User: How does this antibody Fv sit on its target, a phage protein?

Target: MVKMRTFTFYDEGAEAEENKVKTVEALSFKKAVKSFQGGTKSKQVRVEWEAKKGGLYEKIQQLPYGRSKKIGR

Starting design: VH: EVQLVESGGGLVQPGGSLRLSCVASGLTISVGDVSWVRQAPGKGLEWVSAIDDEDDDTYYSDSVKGRFTISRDSSMNTLYLQMDSLRVEDTAVYFCARGIERRPGRYSGNGLNLDYWGQGTLVTVSS VL: QSVVTQPPSVSAAPGQKVTISCSGGSFNFEYSYVSWYQQLPGTAPKLLIYDNNKRPSGIPDRFSGSKSGTSATLDITGLQTGDEADYYCGTYDTLNDTGVFGGGTKLTVL

A model of the two together, with the target as the first chain:
């Protein structure tokens, strides 16, 4: 069985207060970011999660993750 | 004694494939992120790929994405780099390197700290 | 092209101090830790500094690192002829979610 982990996204650019902190259950960091980013227009988020070995990891992630530059909508 | 030993380099034509291996001794390859770093003749270091020790997420530079595949076999204490659709610009010495285990804390996931390196294996892509 | 900038070369006499800079390009450098590597001719790189300013065991304190906002520096004091090498900064590219190295700096000890 694979185990899901909880990733907490702090999205200061979110318009509504209830969207400024969200959790995502995912199998990995990459999967968590991909799941989260469809729900935001923010260019940057802070992500926290508990490491398998203990302790809190934190990462600043620029968005959109991995997307090539395109002419916008 | 800690060693990382790369092998599998050689001469290959454009469009060909090679598989690099990196065998670790004196350390466990599954502890810490492990990376491939290459250096073209007379050029600087270029980060190529990594696999993390948390969830085996894989990461690639744009120059190799879609063509190279990193993997790790913990039972063999070995890191691999499968290189497909090789190009002349892939010609380089390929180093295997292991990262210092990431510490918890602010921005702890935003670092590159490669504390052990192999001596490299040469890949030459030429007609 | 390197997205992390270093001067291509620096030089100083034995016993002097040299400073090598490292600055980010197209990503938010201030949220990334910087590491420094020494590469002697014909050898693999060796870690000198990690997490901006920490020395691994065996690295003398005449090597020191610092980071401020958008730039980082490696200071080498008491310069020795054996320090003649290429020096690279390494960091995390927060835009592409990858490792990245600076272009490298050749240190000449006159």
């Amino acid at each position: 069985m694979v185990k899901m982990r909880t990733f907490t996204f702090y999205d200061e650019g979110a318009e509504a207060e209830e969207n400024k902190v969200k959790t995502v259950e995912a199998l990995s960091f990459k999967k968590a970011v991909k799941s989260f980013q469809g729900g935001t227009k923010s260019k940057q988020v802070r992500v926290e999660w508990e490491a398998k070995k203990g302790g809190l990891y934190e990462k600043i992630q620029q968005l959109p993750y991995g997307r090539s530059k395109k002419i916008g909508r | 004694e800690v060693q990382l030993v790369e092998s599998g380099g050689g001469l290959v034509q454009p469009g060909g494939s090679l598989r690099l291996s990196c065998v670790a001794s004196g350390l466990t390859i599954s502890v810490g992120d492990v990376s491939w770093v290459r250096q073209a003749p007379g050029k600087g270091l270029e980060w190529v790929s990594a696999i993390d020790d948390e969830d085996d997420d894989t990461y690639y530079s744009d120059s190799v994405k879609g063509r190279f595949t990193i993997s790790r076999d913990s039972s063999m204490n070995t890191l691999y780099l499968q290189m497909d659709s090789l190009r002349v610009e892939d010609t380089a010495v390929y180093f295997c390197a292991r990262g210092i285990e990431r510490r918890p804390g602010r921005y702890s996931g935003n670092g590159l700290n490669l504390d052990y390196w192999g001596q490299g294996t040469l890949v030459t892509v030429s007609s | 092209q390197s997205v992390v900038t270093q001067p291509p070369s620096v030089s100083a006499a034995p016993g002097q101090k040299v400073t090598i800079s490292c600055s980010g390009g197209s990503f938010n450098f201030e949220y990334s830790y910087v590491s420094w590597y020494q590469q002697l001719p014909g050898t693999a790189p060796k870690l000198l500094i990690y997490d901006n300013n920490k020395r691994p065991s065996g690295i003398p304190d005449r090597f020191s690192g610092s980071k401020s906002g958008t730039s980082a520096t490696l200071d080498i004091t008491g310069l020795q002829t054996g320090d003649e090498a290429d020096y690279y900064c390494g960091t995390y590219d927060t835009l592409n979610d990858t490792g990245v190295f600076g272009g490298g700096t050749k240190l000449t000890v006159l």

Advisor: Heavy-chain (HC) CDR-H3 pairs with the target strand around Leu56 and Glu58, while acidic CDR-H2 meets target Arg5, Lys30 and Lys52. Light-chain (LC) CDR-L3 covers target Lys59 and Gln62. Numbering is sequential along each chain, and residues without HC or LC are the target's. All structures and effects come from computational prediction, not measurement.

User: HC Asp55 salt-bridges Arg5 and Lys52; LC Tyr92 hydrogen-bonds Lys59. Is HC D55E with LC Y92N affinity-enhancing, affinity-reducing or affinity-neutral?

Advisor: Affinity-neutral, by prediction. The Lys52 bridge and that Lys59 bond disappear, suggesting neither is essential. The start remains the incumbent, the best design so far.

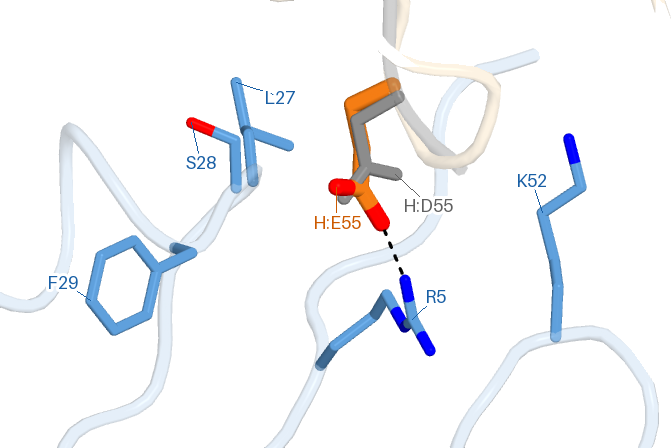
HC D55E near Arg5 and Lys52, with the old side chain gray, the new orange and target residues blue. The close-ups each come from a single predicted structure, whose polar contacts are dashed; the description keeps to bonds found in a majority of the models.

User: LC Tyr92 touches Lys59, and LC Leu95 touches Gln62. Would LC Y92E with LC L95F hold the target more firmly?

Advisor: Yes, more firmly in the model; both swaps carry forward. LC Glu92 salt-bridges Lys59, and LC Phe95 reaches Leu63 and Arg67. Charge pairing, broader packing or both may help.

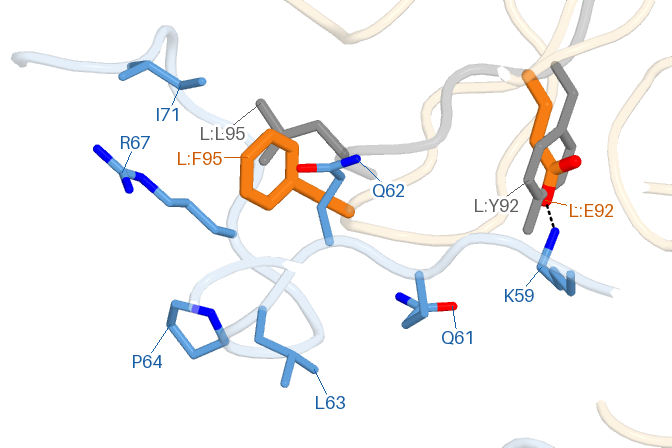
LC Y92E and L95F with Lys59, Gln62, Leu63 and Arg67.

User: LC Ser26 grazes Ile71; LC Phe95 lies against Gln62, Leu63 and Arg67. True or false: LC S26V with LC F95V favors binding.

Advisor: False; the pair is predicted to disfavor it. LC Val26 makes no steady contact, and LC Val95 loses Leu63 and Arg67, probably being too short.

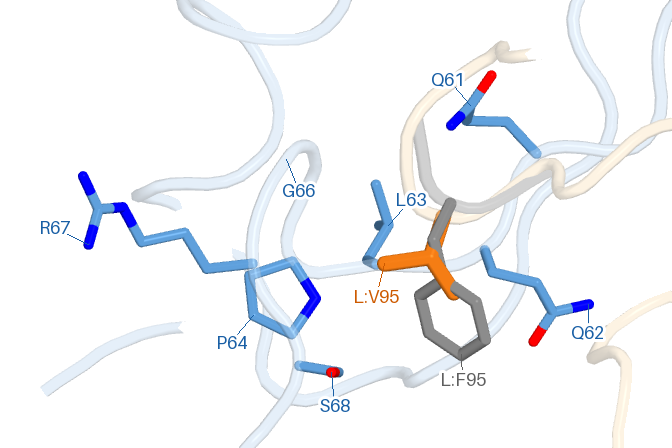
LC F95V beside Gln62, Leu63 and Arg67.

User: HC Glu54 salt-bridges Arg5, and HC Pro104 rests on Gly55. With HC E54A and P104N, would binding remain the same?

Advisor: No, it is expected to decrease. Both contacts vanish and the pose shifts. Losing the acid may matter, though neither swap is isolated.

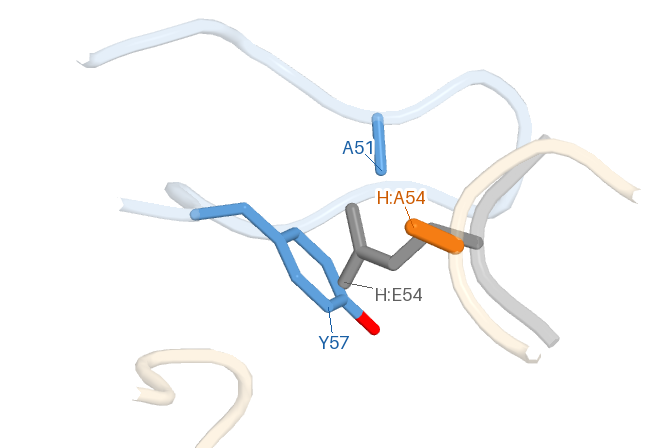
HC E54A near Ala51 and Tyr57, old binder overlaid on the new pose.

User: HC Arg106 brushes Glu58, and LC Tyr31 contacts Ile60. Do HC R106G and LC Y31F tighten or loosen binding?

Advisor: They loosen it, by the look of the prediction. HC Gly106 skims Leu56, while LC Phe31 keeps Ile60 and adds Gln44. These contacts don't explain the decline.

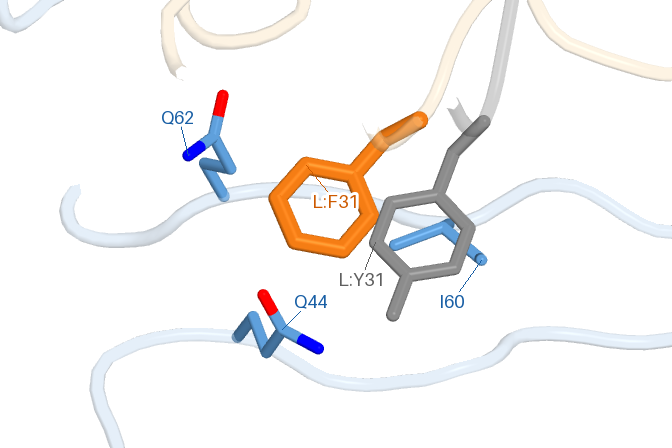
LC Y31F with Gln44, Ile60 and Gln62.

User: HC Pro104 touches Gly55, and LC Asp97 salt-bridges Lys59. How would you categorise HC P104V with LC D97N?

Advisor: As affinity-enhancing in the model, so both join the incumbent. HC Val104 spans Gly55, Leu56 and Tyr57; LC Asn97 trades the bridge for a hydrogen bond to Gln61. Either could improve the fit along the strand.

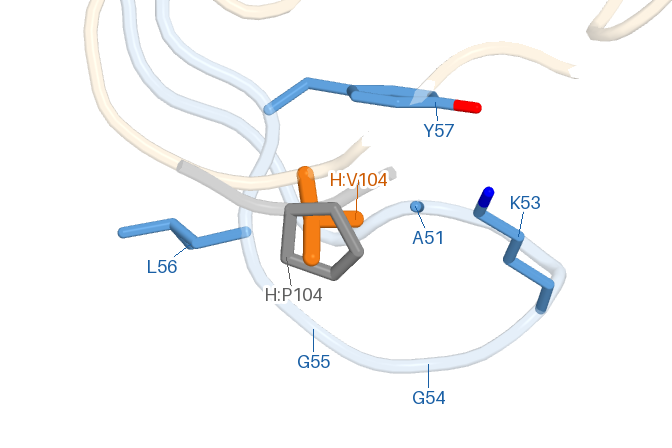
HC P104V beside Gly55, Leu56 and Tyr57.

User: HC Gly105 and HC Ser108 bond to the backbones of Leu56 and Glu58, respectively. Does HC G105A with S108D grip more firmly?

Advisor: No, just as firmly, as computed. HC Ala105 keeps its bond. HC Asp108 sits near like-charged Glu58, a cost perhaps offset by new HC Arg106 bridges to Glu48 and Glu58.

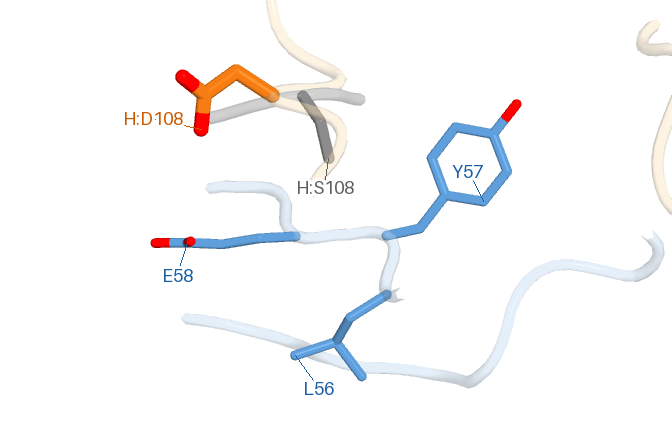
HC S108D near Tyr57 and Glu58.

User: HC Val104 covers Gly55 through Tyr57; HC Gly109's backbone bonds to Glu58 and Lys59. True or false: HC V104F with G109E favors binding.

Advisor: False; predicted binding is essentially unaffected. HC Phe104 hardly meets the target, while HC Glu109 lies against Trp49, Tyr57 and Lys59. Lost and gained packing may cancel.

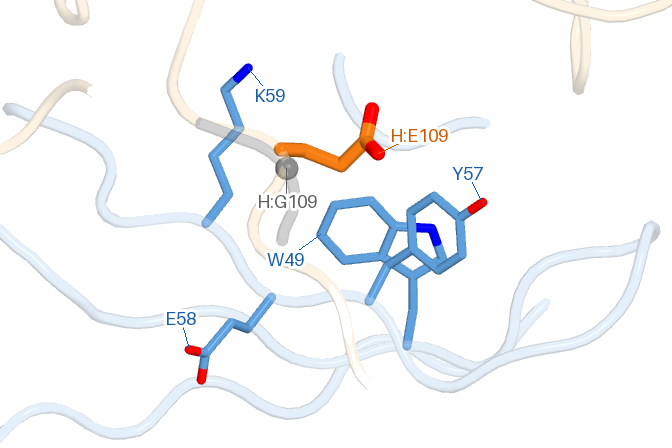
HC G109E with Trp49, Tyr57 and Lys59.

User: HC Gly105 bonds to Leu56; HC Tyr107 contacts Glu58 and Ile60. Would HC G105F with Y107F leave binding the same?

Advisor: Yes, about the same in the model. HC Phe107 now leans on Tyr57. Both positions still bond to the strand through their backbones, which may explain the tolerance.

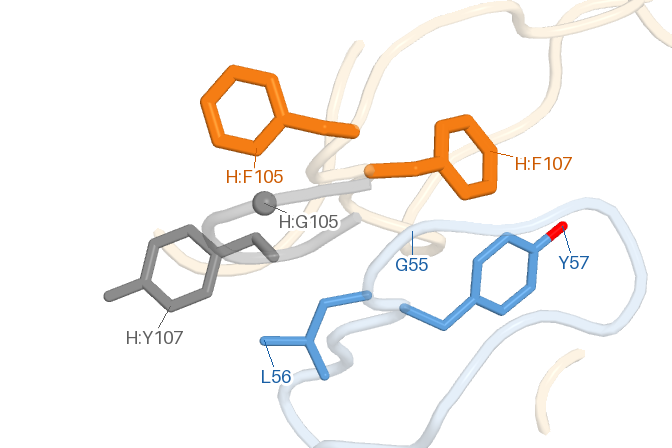
HC G105F and Y107F near Leu56 and Tyr57, old binder overlaid on the new pose.

User: HC Tyr107 rests on Ile60, and LC Phe95 on Gln62, Leu63 and Pro64. With HC Y107V and LC F95L, is binding tightened or loosened?

Advisor: Seemingly neither, by prediction. HC Val107 pairs with the strand, and LC Leu95 retains Gln62 and Leu63. Leucine apparently suffices, hinting that LC Glu92 mattered in the earlier gain.

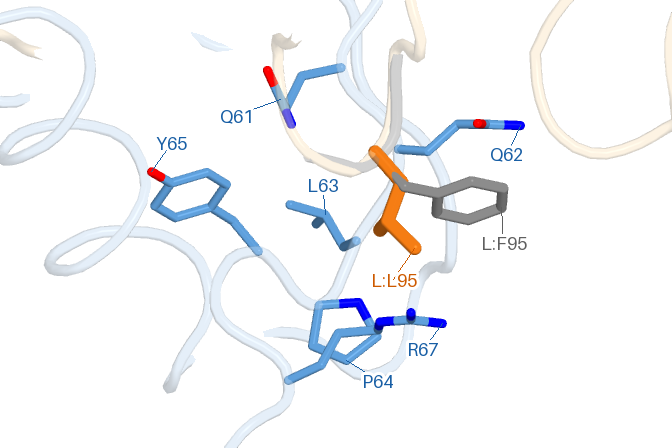
LC F95L beside Gln62, Leu63 and Pro64.

User: HC Val34, in CDR-H1, has no steady target contact; HC Gly109 offers only backbone bonds. Which category fits HC V34A with G109L?

Advisor: Affinity-enhancing, as modelled; both are kept. HC Leu109 nestles against Trp49, Tyr57 and Lys59, and HC Asp53 gains Lys53 and Tyr57. Leucine plausibly suits that aromatic patch better than glutamate, though HC Ala34, still without contact, could act indirectly.

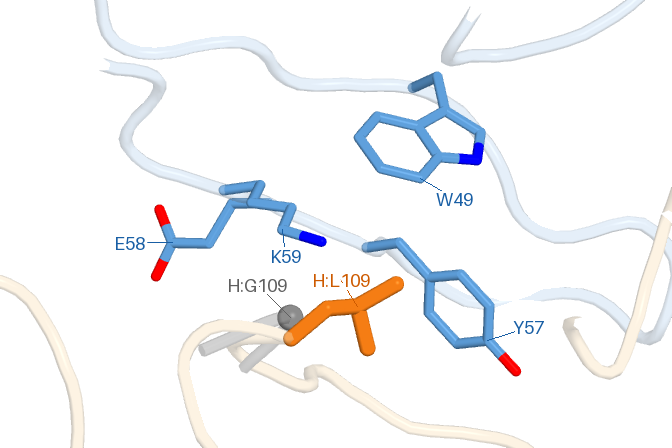
HC G109L with Trp49, Tyr57 and Lys59.

User: HC Arg103 grazes Lys53, and HC Asp115 has no lasting contact. Is the target held more firmly with HC R103K and D115E?

Advisor: No, just as firmly, the prediction says. Both swaps conserve charge and stay peripheral, probably why little changes, although HC Asp53 loses its Lys53 bridge.

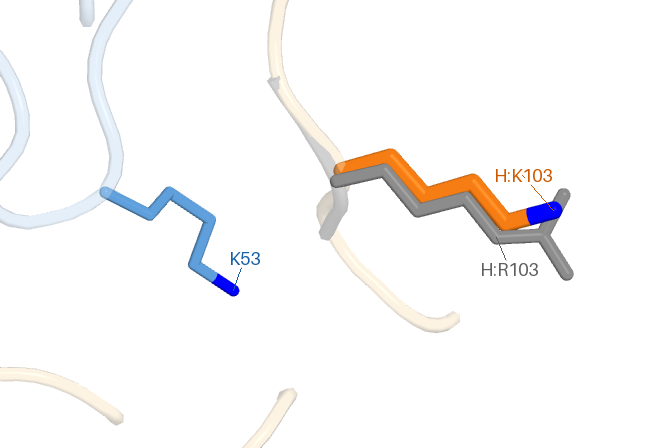
HC R103K beside Lys53.

User: HC Asp57 hydrogen-bonds Ser28 and the Lys30 backbone; LC Asn97 bonds to Gln61. True or false: HC D57N with LC N97I favors binding.

Advisor: False; predicted binding falls sharply. LC Ile97 contacts Phe29, Gln61 and Tyr65 without the hydrogen bond, HC Asn57 merely brushes Ser28, and HC Asp53 loses Lys53 and Tyr57. Added packing apparently cannot replace those polar bonds.

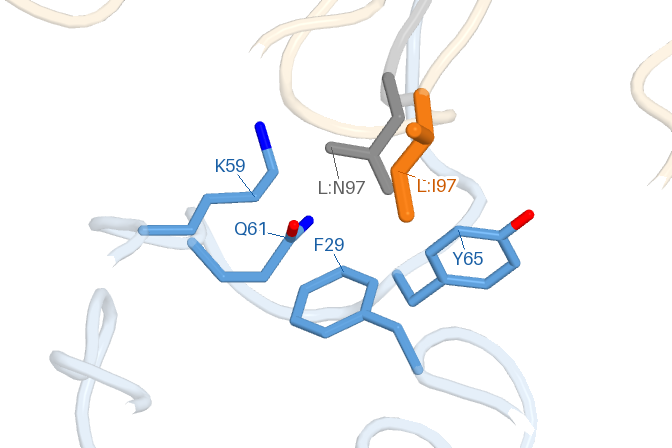
LC N97I among Phe29, Gln61 and Tyr65.

User: HC Leu109 sits against Trp49, Tyr57 and Lys59; HC Asn110 contacts Lys59 and Ile60. Would binding stay the same with HC L109A and N110R?

Advisor: Yes, roughly, in the model. HC Ala109 loses contact, and HC Arg110 reaches Phe29 but nears like-charged Lys59. Gains elsewhere, including HC Glu101 bridging Lys53, may compensate, so the leucine looks replaceable in this trial.

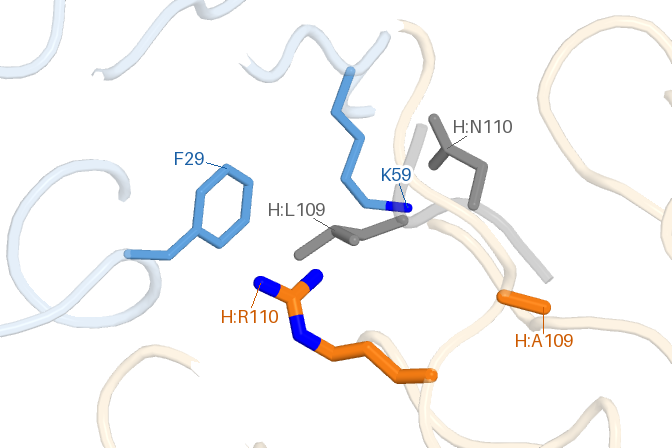
HC L109A and N110R near Phe29 and Lys59, old binder overlaid on the new pose.

User: HC Glu54 salt-bridges Arg5; HC Arg106 bridges Glu48 and Glu58. Do HC E54M and R106S tighten or loosen binding?

Advisor: They are predicted to loosen it greatly. HC Met54 lies against Trp49, Ala51 and Tyr57, while HC Ser106 has no steady contact. Losing all those bridges is the likely cause.

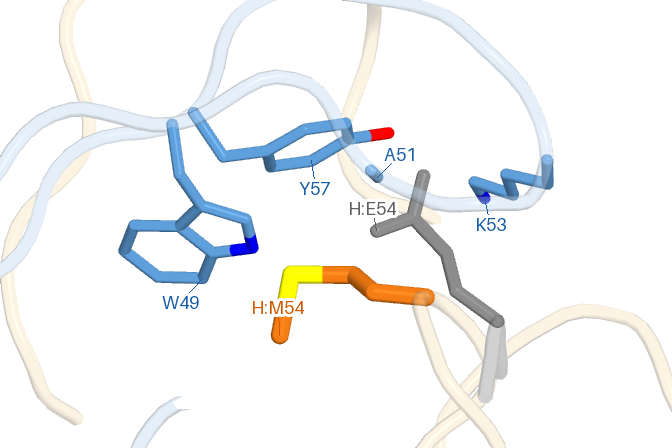
HC E54M near Trp49, Ala51 and Tyr57, old binder overlaid on the new pose.

User: Which design is best overall?

Advisor: The incumbent with HC V34A, P104V and G109L plus LC Y92E, L95F and D97N, predicted to bind far better than the start.

Final design: VH: EVQLVESGGGLVQPGGSLRLSCVASGLTISVGDASWVRQAPGKGLEWVSAIDDEDDDTYYSDSVKGRFTISRDSSMNTLYLQMDSLRVEDTAVYFCARGIERRVGRYSLNGLNLDYWGQGTLVTVSS VL: QSVVTQPPSVSAAPGQKVTISCSGGSFNFEYSYVSWYQQLPGTAPKLLIYDNNKRPSGIPDRFSGSKSGTSATLDITGLQTGDEADYYCGTEDTFNNTGVFGGGTKLTVL

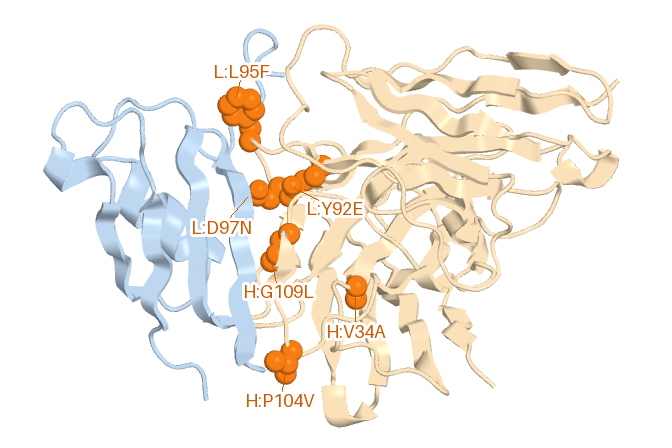
The final complex, target pale blue and binder pale orange, with changed side chains as orange spheres.

User: What does this target want from a binder?

Advisor: The predictions favor CDR-H3 backbone pairing with Leu56 and Glu58, flanked by matched charges: acids at HC 53, 54 and 57 facing Lys53, Arg5 and the Ser28–Lys30 stretch, HC Arg106 facing Glu48 and Glu58, and LC Glu92 facing Lys59. They also favor valine at HC 104, leucine at HC 109, phenylalanine or leucine at LC 95, and polar asparagine at LC 97.

They disfavor removing the charge at HC 54, 57 or 106, and placing valine at LC 95 or isoleucine at LC 97. Because swaps came in pairs, each single-position preference remains an inference.